The target is ClpS from Rhizobium, the adaptor that delivers substrates to the ATP-dependent Clp protease. Its site here is a mostly helical surface with an adjoining loop, and the binder is an 80-residue minibinder.

Target sequence: MAENDVVLAPRVKTTPKVEKPKLYKVLLFNDDYTPREFVVMVLKYVFRADGSSAEKIMLTAHMKGSSVVAVYTKDIAETKVKEAMDLAKEAGFPLMFTAEPEE

Starting binder: IEIDFKDSEEAKEFLEKLFERLSSTVRRFLIRLYESGDYRDFLSFAARFFERLLKRGELSDEEREELKFLIEIFKKELKQ

The two are predicted to dock like this:
């Protein structure tokens, strides 16, 4: 027990905290039912994309099946994905986003 | 936007009731659109969410007809 203080030692508890937070990429997935205008609006107002960036992201998802929307820390990425998907659910669209570790 | 209600106070109360039936996420989103000054985006998304309210069957027949009329007004504005 006493020689295992490395597992319990304070030097381990916070050392990773001086490193930058883990980053998560948000992905948008193409579907055949969500209007392009709705997708662009979610990108603009939830993810803060400007109009040209929102159009490019939407077109990339259409052409390639998915597109990277943005990169955030985990909590921010998950919060924004939940907001976007709640809006889509309330509007009756199957629009899908995910938050995945960047690496 | 012109709404055919008995008076402006009654129209305000009806809109407030509709907004309370929306989820908090939708309300915050619509308020953000309204405050941004993007009037057409506000109308488009408000109309969509109100159409979803019609399908949920939570409204009286009178409220449903009033909401349909409001949605038509919003859509007419969008076509201009």
């Amino acid at each position: 027990m006493a020689e295992n203080d490395v597992v319990l030692a304070p030097r381990v508890k916070t050392t990773p905290k001086v490193e930058k937070p883990k980053l998560y990429k948000v992905l948008l997935f193409n579907d055949d039912y969500t209007p392009r205008e709705f997708v662009v609006m979610v990108l603009k107002y939830v993810f803060r994309a400007d109009g040209s960036s929102a159009e490019k992201i939407m077109l990339t998802a259409h052409m390639k099946g998915s597109s990277v929307v943005a990169v955030y820390t985990k909590d921010i990425a998950e919060t924004k994905v939940k907001e976007a998907m709640d809006l889509a659910k309330e509007a009756g669209f199957p629009l899908m986003f995910t938050a995945e570790p960047e690496e | 936007i012109e709404i055919d209600f008995k008076d402006s106070e009654e129209a305000k109360e009806f809109l407030e009731k509709l907004f309370e039936r929306l989820s908090s996420t939708v309300r915050r989103f619509l308020i953000r659109l309204y405050e941004s000054g993007d009037y057409r985006d506000f109308l488009s998304f408000a109309a969509r969410f109100f159409e979803r309210l019609l399908k949920r069957g939570e409204l009286s027949d009178e409220e449903r007809e009033e909401l349909k009329f409001l949605i038509e007004i919003f859509k007419k504005e969008l076509k201009q």

The site includes target residues from Glu37 to Val46 and from Glu83 to Phe93. The starting binder, which is the first running best, meets them mainly through helices 2 and 3. All structures and binding effects here come from computation, not measurement. Every substitution is made in the binder.

For the V26N+S44M variant, the interface is predicted to bind far worse. Binder Val26 on helix 2 rests against target Glu90, while binder Ser44 has no stable contact. The variant cannot be placed reliably. Burying a polar asparagine may be costly, but the two effects are not separable.

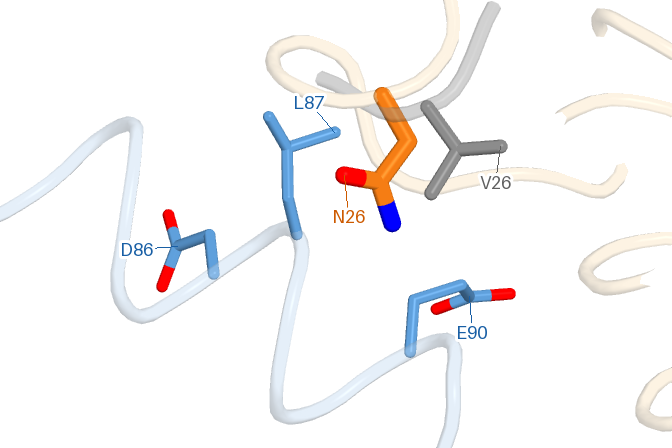
V26N beside target Asp86, Leu87 and Glu90, with the old side chain gray, the new one orange and target residues blue. These views use one predicted model apiece and draw its polar contacts as dashes; a bond that most other predictions lack is treated as absent in the text.

The predicted affinity of L33W+R52L comes out far behind the running best. Binder Leu33 lies against target Tyr45, and binder Arg52 against target Ala91 and Gly92. No dependable pose emerges, so crowding by tryptophan and lost polarity near the target loop remain only possibilities.

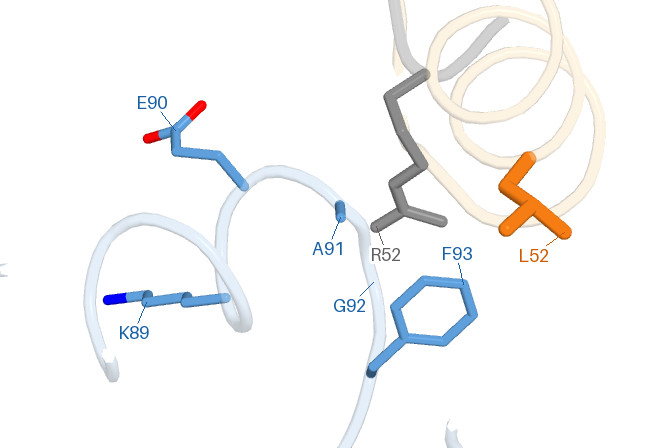
R52L, overlaid on the earlier pose, near target Glu90, Ala91, Gly92 and Phe93.

Entry — R48S+R52K: a predicted regression from the running best. Binder Arg48 hydrogen-bonds to the backbone of target Ala91 and touches target Phe93, whereas serine makes no lasting contact. Binder Lys52 keeps target Ala91 but loses Gly92, and binder Arg32 loses its hydrogen bond to the target Tyr45 backbone. The sparser interface may explain the decline.

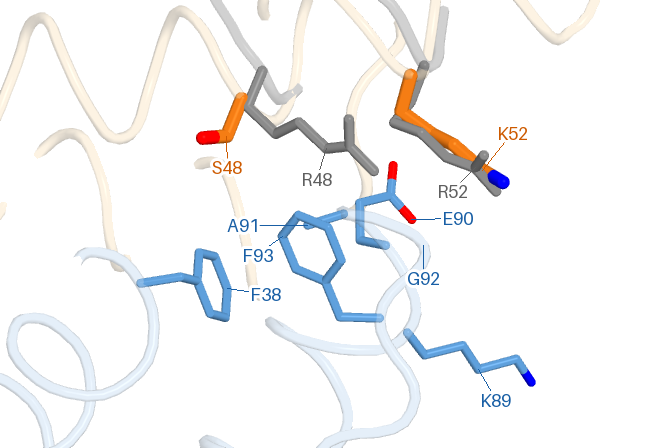
R48S and R52K with target Phe38, Ala91, Gly92 and Phe93.

L33I+R52N is likely an improvement in modelled binding. Binder Ile33 keeps target Tyr45 and adds Met41. Binder Asn52 hydrogen-bonds to the backbone of target Ala91, while binder Arg48 lets go of target Ala91 and Phe93. Binder Ser23 also gains a hydrogen bond to target Glu90. A short amide plausibly suits this exposed backbone, though either substitution could be responsible. Both carry forward.

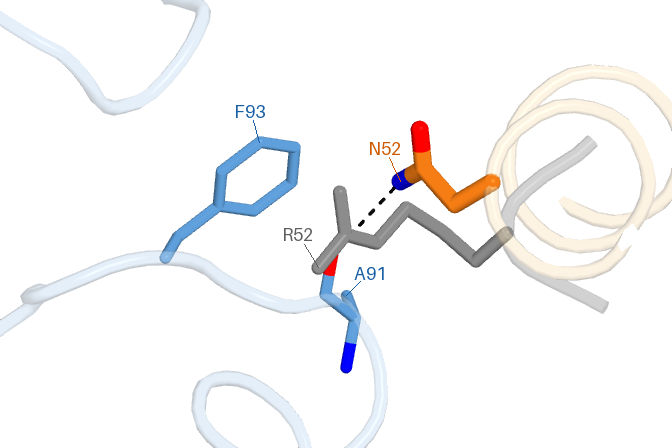
R52N near target Ala91 and Phe93, with the old binder overlaid on the new pose.

The computed verdict on F45V+R48D is improved binding. On helix 3, binder Val45 keeps target Met41 but gives up Phe38. Binder Asp48 now lies against target Phe38 and Phe93, where arginine only grazed target Glu37, and binder Phe49 gains target Phe38 and Leu87. Smaller side chains may let the helix settle closer. This becomes the running best.

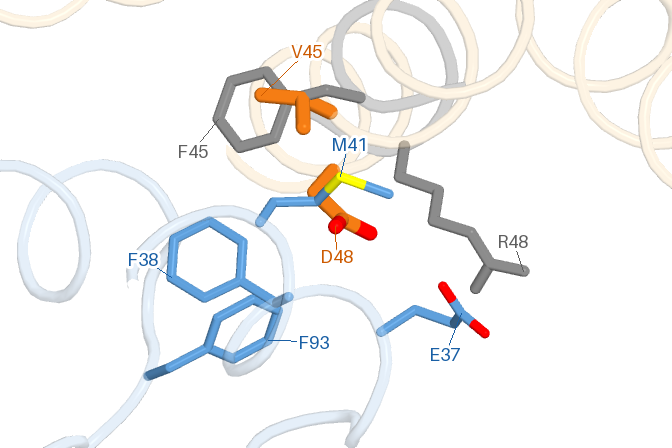
F45V and R48D with target Glu37, Phe38, Met41 and Phe93.

For D41G+S44A, the interface is expected to bind about the same. Glycine removes binder Asp41's salt bridge to target Lys44 and hydrogen bond to target Tyr45, while binder position 44 stays marginal. Neighbours may compensate: binder Asp38 pairs with target Lys44, and binder Ser36 reaches target Tyr45. The running best stands.

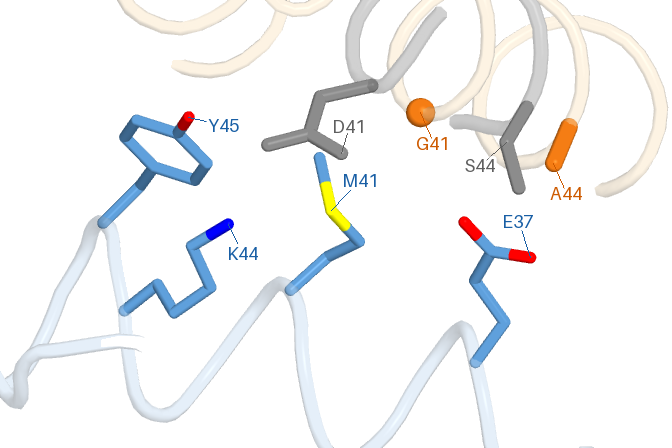
D41G and S44A with target Glu37, Met41, Lys44 and Tyr45.

The modelled affinity of T25K+A47L+F49L comes out behind the running best. Binder Phe49 spans target Phe38, Leu87, Glu90 and Ala91, but leucine reaches only Ala91. Binder position 25 trades target Leu87 for Asp86 and Glu90, and binder Leu47 stays off the interface. Reduced hydrophobic coverage is a plausible cause.

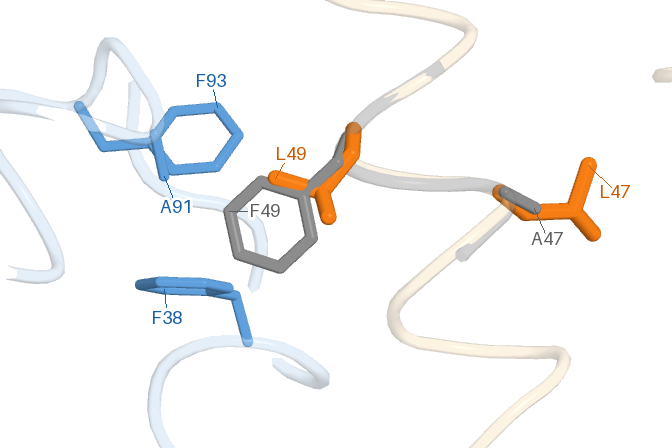
F49L and A47L near target Phe38, Ala91 and Phe93, with the old binder overlaid on the new pose.

Entry — D41A+D48R: a computed regression. Binder Ala41 retains target Met41 but loses the polar links to target Lys44 and Tyr45. Binder Arg48 recovers its hydrogen bond to the target Ala91 backbone, yet lacks aspartate's contact with target Phe38. The recovered bond apparently does not offset the losses.

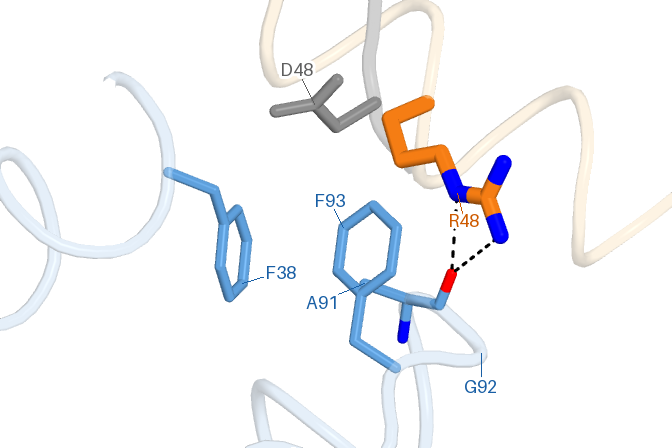
D48R with target Phe38, Ala91, Gly92 and Phe93.

R32G+D41G is likely a wash in predicted binding. Binder Arg32's salt bridge to target Glu83 and hydrogen bond to the target Tyr45 backbone disappear, along with binder Asp41's polar links. Binder Asp38 and Ser36 again step in at target Lys44 and Tyr45, suggesting that these polar contacts are replaceable. Neither glycine is kept.

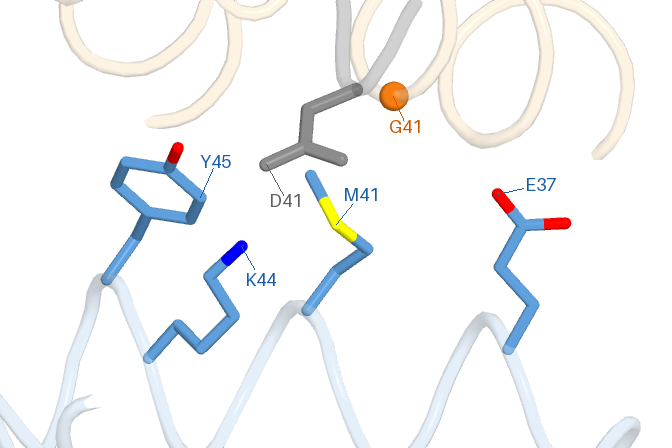
D41G with target Glu37, Met41, Lys44 and Tyr45.

The predicted verdict on T25K+V26A+V45S is greatly reduced binding. Binder Thr25 and Val26 both sit against target Leu87, and their replacements largely leave it. Binder Lys25 pairs with target Asp86 but approaches the like-charged target Lys82, while binder Ser45 puts a hydroxyl against target Met41 and Tyr45. Poorer nonpolar packing may outweigh the new salt bridge.

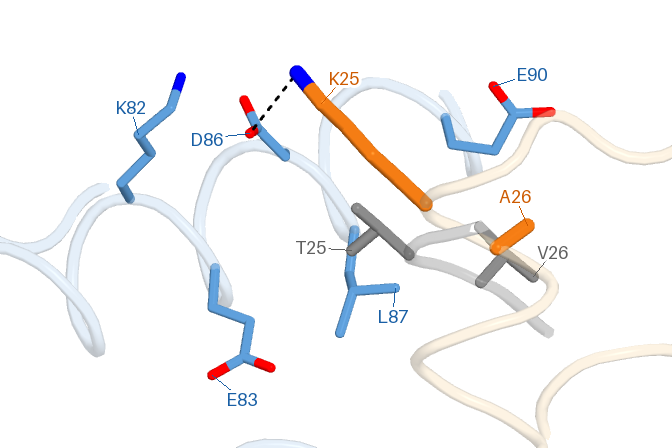
T25K and V26A with target Lys82, Asp86, Leu87 and Glu90.

For F29I+D38M+N52K, the modelled interface binds far worse. Binder Phe29 covers target Val42, Tyr45, Val46 and Leu87, binder Asn52 hydrogen-bonds to the target Glu90 backbone in the running best, and binder Asp38 is peripheral. Isoleucine may underfill the ring's space, but there is no trustworthy pose to check this against.

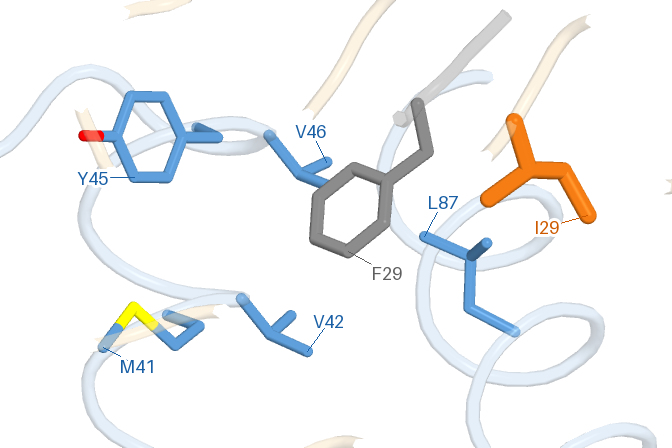
F29I, overlaid on the earlier pose, among target Val42, Tyr45, Val46 and Leu87.

The computed affinity of F49I+R56M falls behind the running best. Binder Ile49 keeps only target Phe38, and binder Met56 loses arginine's glancing contact with target Glu90. Binder Phe29 also comes away from target Tyr45 and Val46. As with leucine, an aliphatic side chain at binder position 49 seems unable to bridge the site.

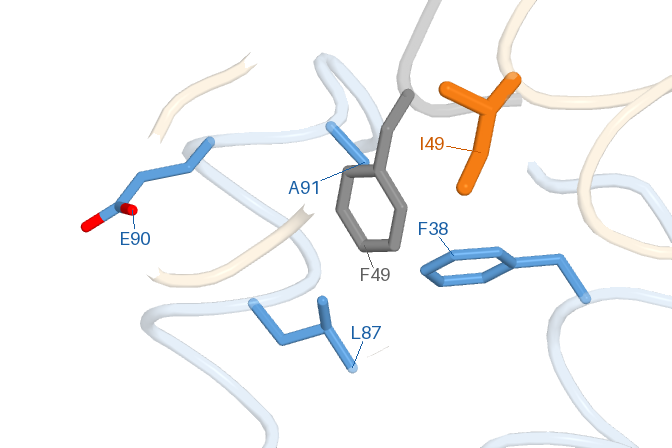
F49I with target Phe38, Leu87, Glu90 and Ala91.

Entry — D41Q+N52F: a large predicted regression. Binder Gln41 merely rests on target Tyr45, without aspartate's polar bonds. Binder Phe52 cannot make asparagine's hydrogen bond and instead meets target Pro35, Glu37, Phe38 and Phe93. The pose shifts, so the new packing may come at the expense of the overall fit.

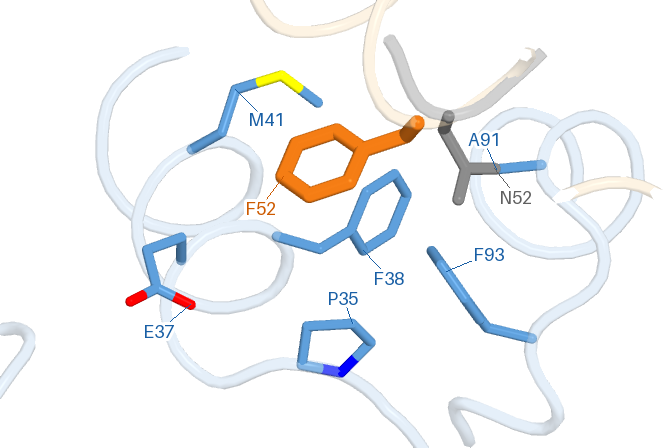
N52F near target Pro35, Phe38, Ala91 and Phe93, with the old binder overlaid on the new pose.

V26N+D41W+N52F is likely a major setback in modelled binding. Binder Asn26 loses valine's contacts with target Leu87 and Glu90, and binder Trp41 exchanges aspartate's polar bonds for packing against target Tyr45 and Arg48. Binder Phe52 again finds the patch around target Phe38. The binder adopts a different pose, suggesting that the original cannot accommodate this combination.

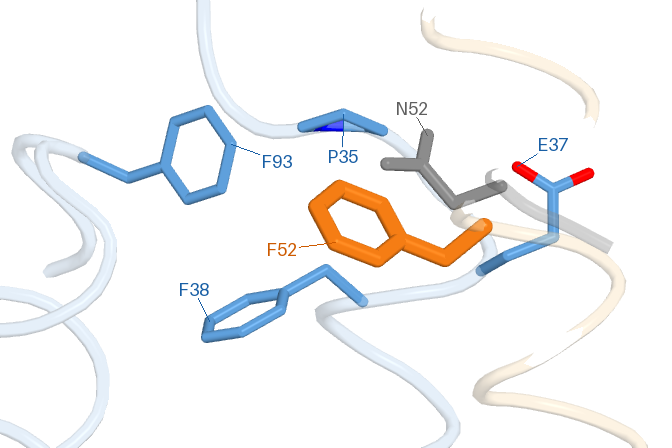
N52F near target Pro35, Glu37, Phe38 and Phe93, with the old binder overlaid on the new pose.

The computed verdict on V26H+R32M is sharply reduced binding. Histidine replaces a compact side chain beside target Leu87 and Glu90, and methionine cannot pair with target Glu83. The variant has no reliable placement. Since an earlier variant tolerates losing binder Arg32, crowding by histidine is a reasonable suspicion, though it is not tested alone.

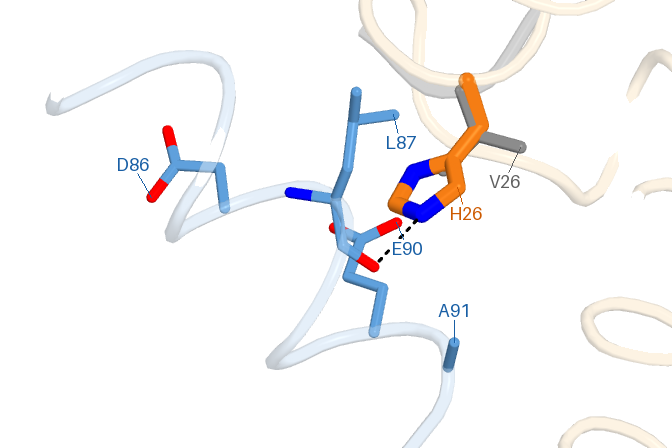
V26H with target Asp86, Leu87, Glu90 and Ala91.

For R21Y+F29I+F49Y, the interface is predicted to bind far worse. Binder Arg21 only brushes target Glu90, but binder Phe29 and Phe49 cover the hydrophobic centre around target Leu87. Removing one ring and adding a hydroxyl to the other may disrupt that centre, although the pose is too uncertain to show it.

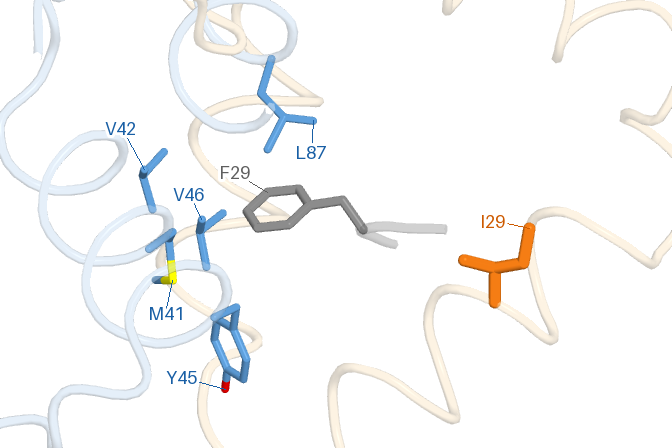
F29I, overlaid on the earlier pose, with target Met41, Val42, Tyr45, Val46 and Leu87.

The predicted affinity of F14M+V26A+R27Q comes out ahead of the running best. Binder Ala26 keeps target Glu90 but loses Leu87, and binder positions 14 and 27 have no stable target contact before or after. Binder Asn52 gains packing against target Glu90, while binder Phe29 loses target Val42. These contacts do not explain the gain. All three substitutions carry forward.

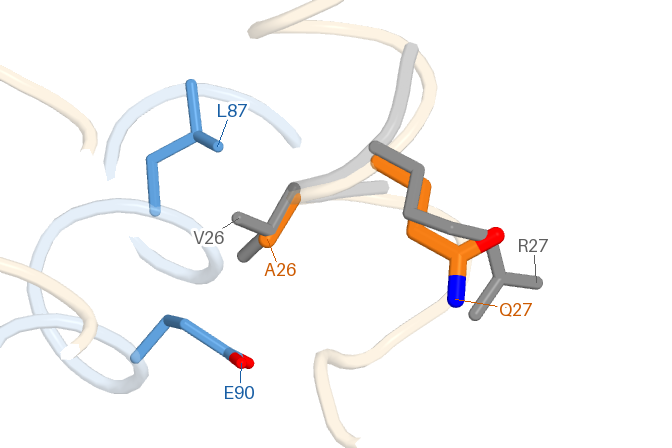
V26A and R27Q with target Leu87 and Glu90.

Entry — F49L+E66G+F74N: a large computed regression. Binder Leu49 keeps target Glu90 and Ala91 but loses Phe38 and Leu87. Binder positions 66 and 74, on helix 4, make no lasting target contact. Glycine in a helix and a polar replacement for phenylalanine could also destabilize the binder's fold.

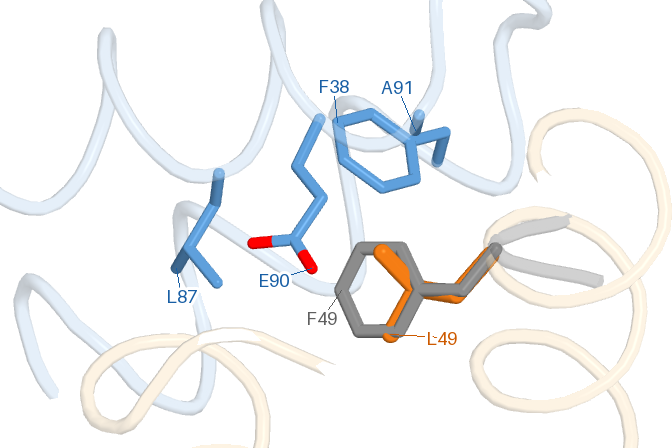
F49L with target Phe38, Leu87, Glu90 and Ala91.

The overall best is the F14M+V26A+R27Q variant, which also inherits L33I+R52N and F45V+R48D. It is predicted to bind far better than the start, with a confidently modelled interface.

Final binder: IEIDFKDSEEAKEMLEKLFERLSSTAQRFLIRIYESGDYRDFLSVAADFFENLLKRGELSDEEREELKFLIEIFKKELKQ

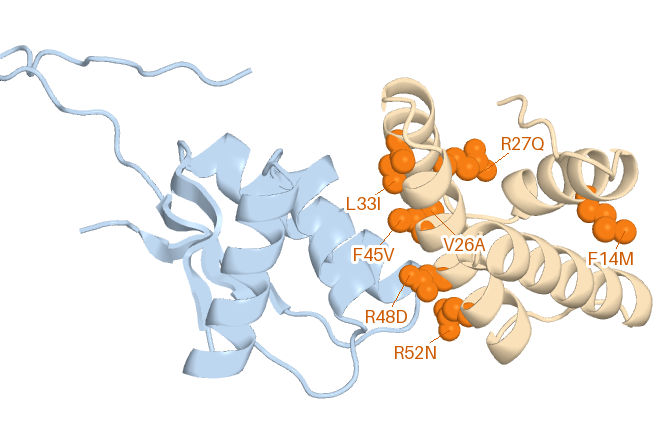
The final complex, with the target pale blue, the binder pale orange and side chains that differ from the start as orange spheres.

Against this target, the predictions favor a hydrophobic centre built on binder Phe29, over target Tyr45, Val46 and Leu87, and binder Phe49, across target Phe38, Leu87, Glu90 and Ala91. Every variant that replaces either ring fares worse, though always alongside other substitutions.

Around these rings, the predictions favor compact side chains: binder Thr25 against target Leu87, binder Ala26 or Val26 against target Glu90, binder Ile33 against target Tyr45, binder Val45 against target Met41, and binder Asp48 beside target Phe38 and Phe93. The short polar binder residues Ser23 and Asn52 supply hydrogen bonds to target Glu90. The salt bridges from binder Arg32 and Asp41 appear more negotiable.

The combinations to avoid, by these predictions, include lysine at binder position 25, asparagine or histidine at 26, and leucine, lysine or phenylalanine at 52. An added salt bridge or patch of packing does not appear worth a loss of fit at the hydrophobic centre.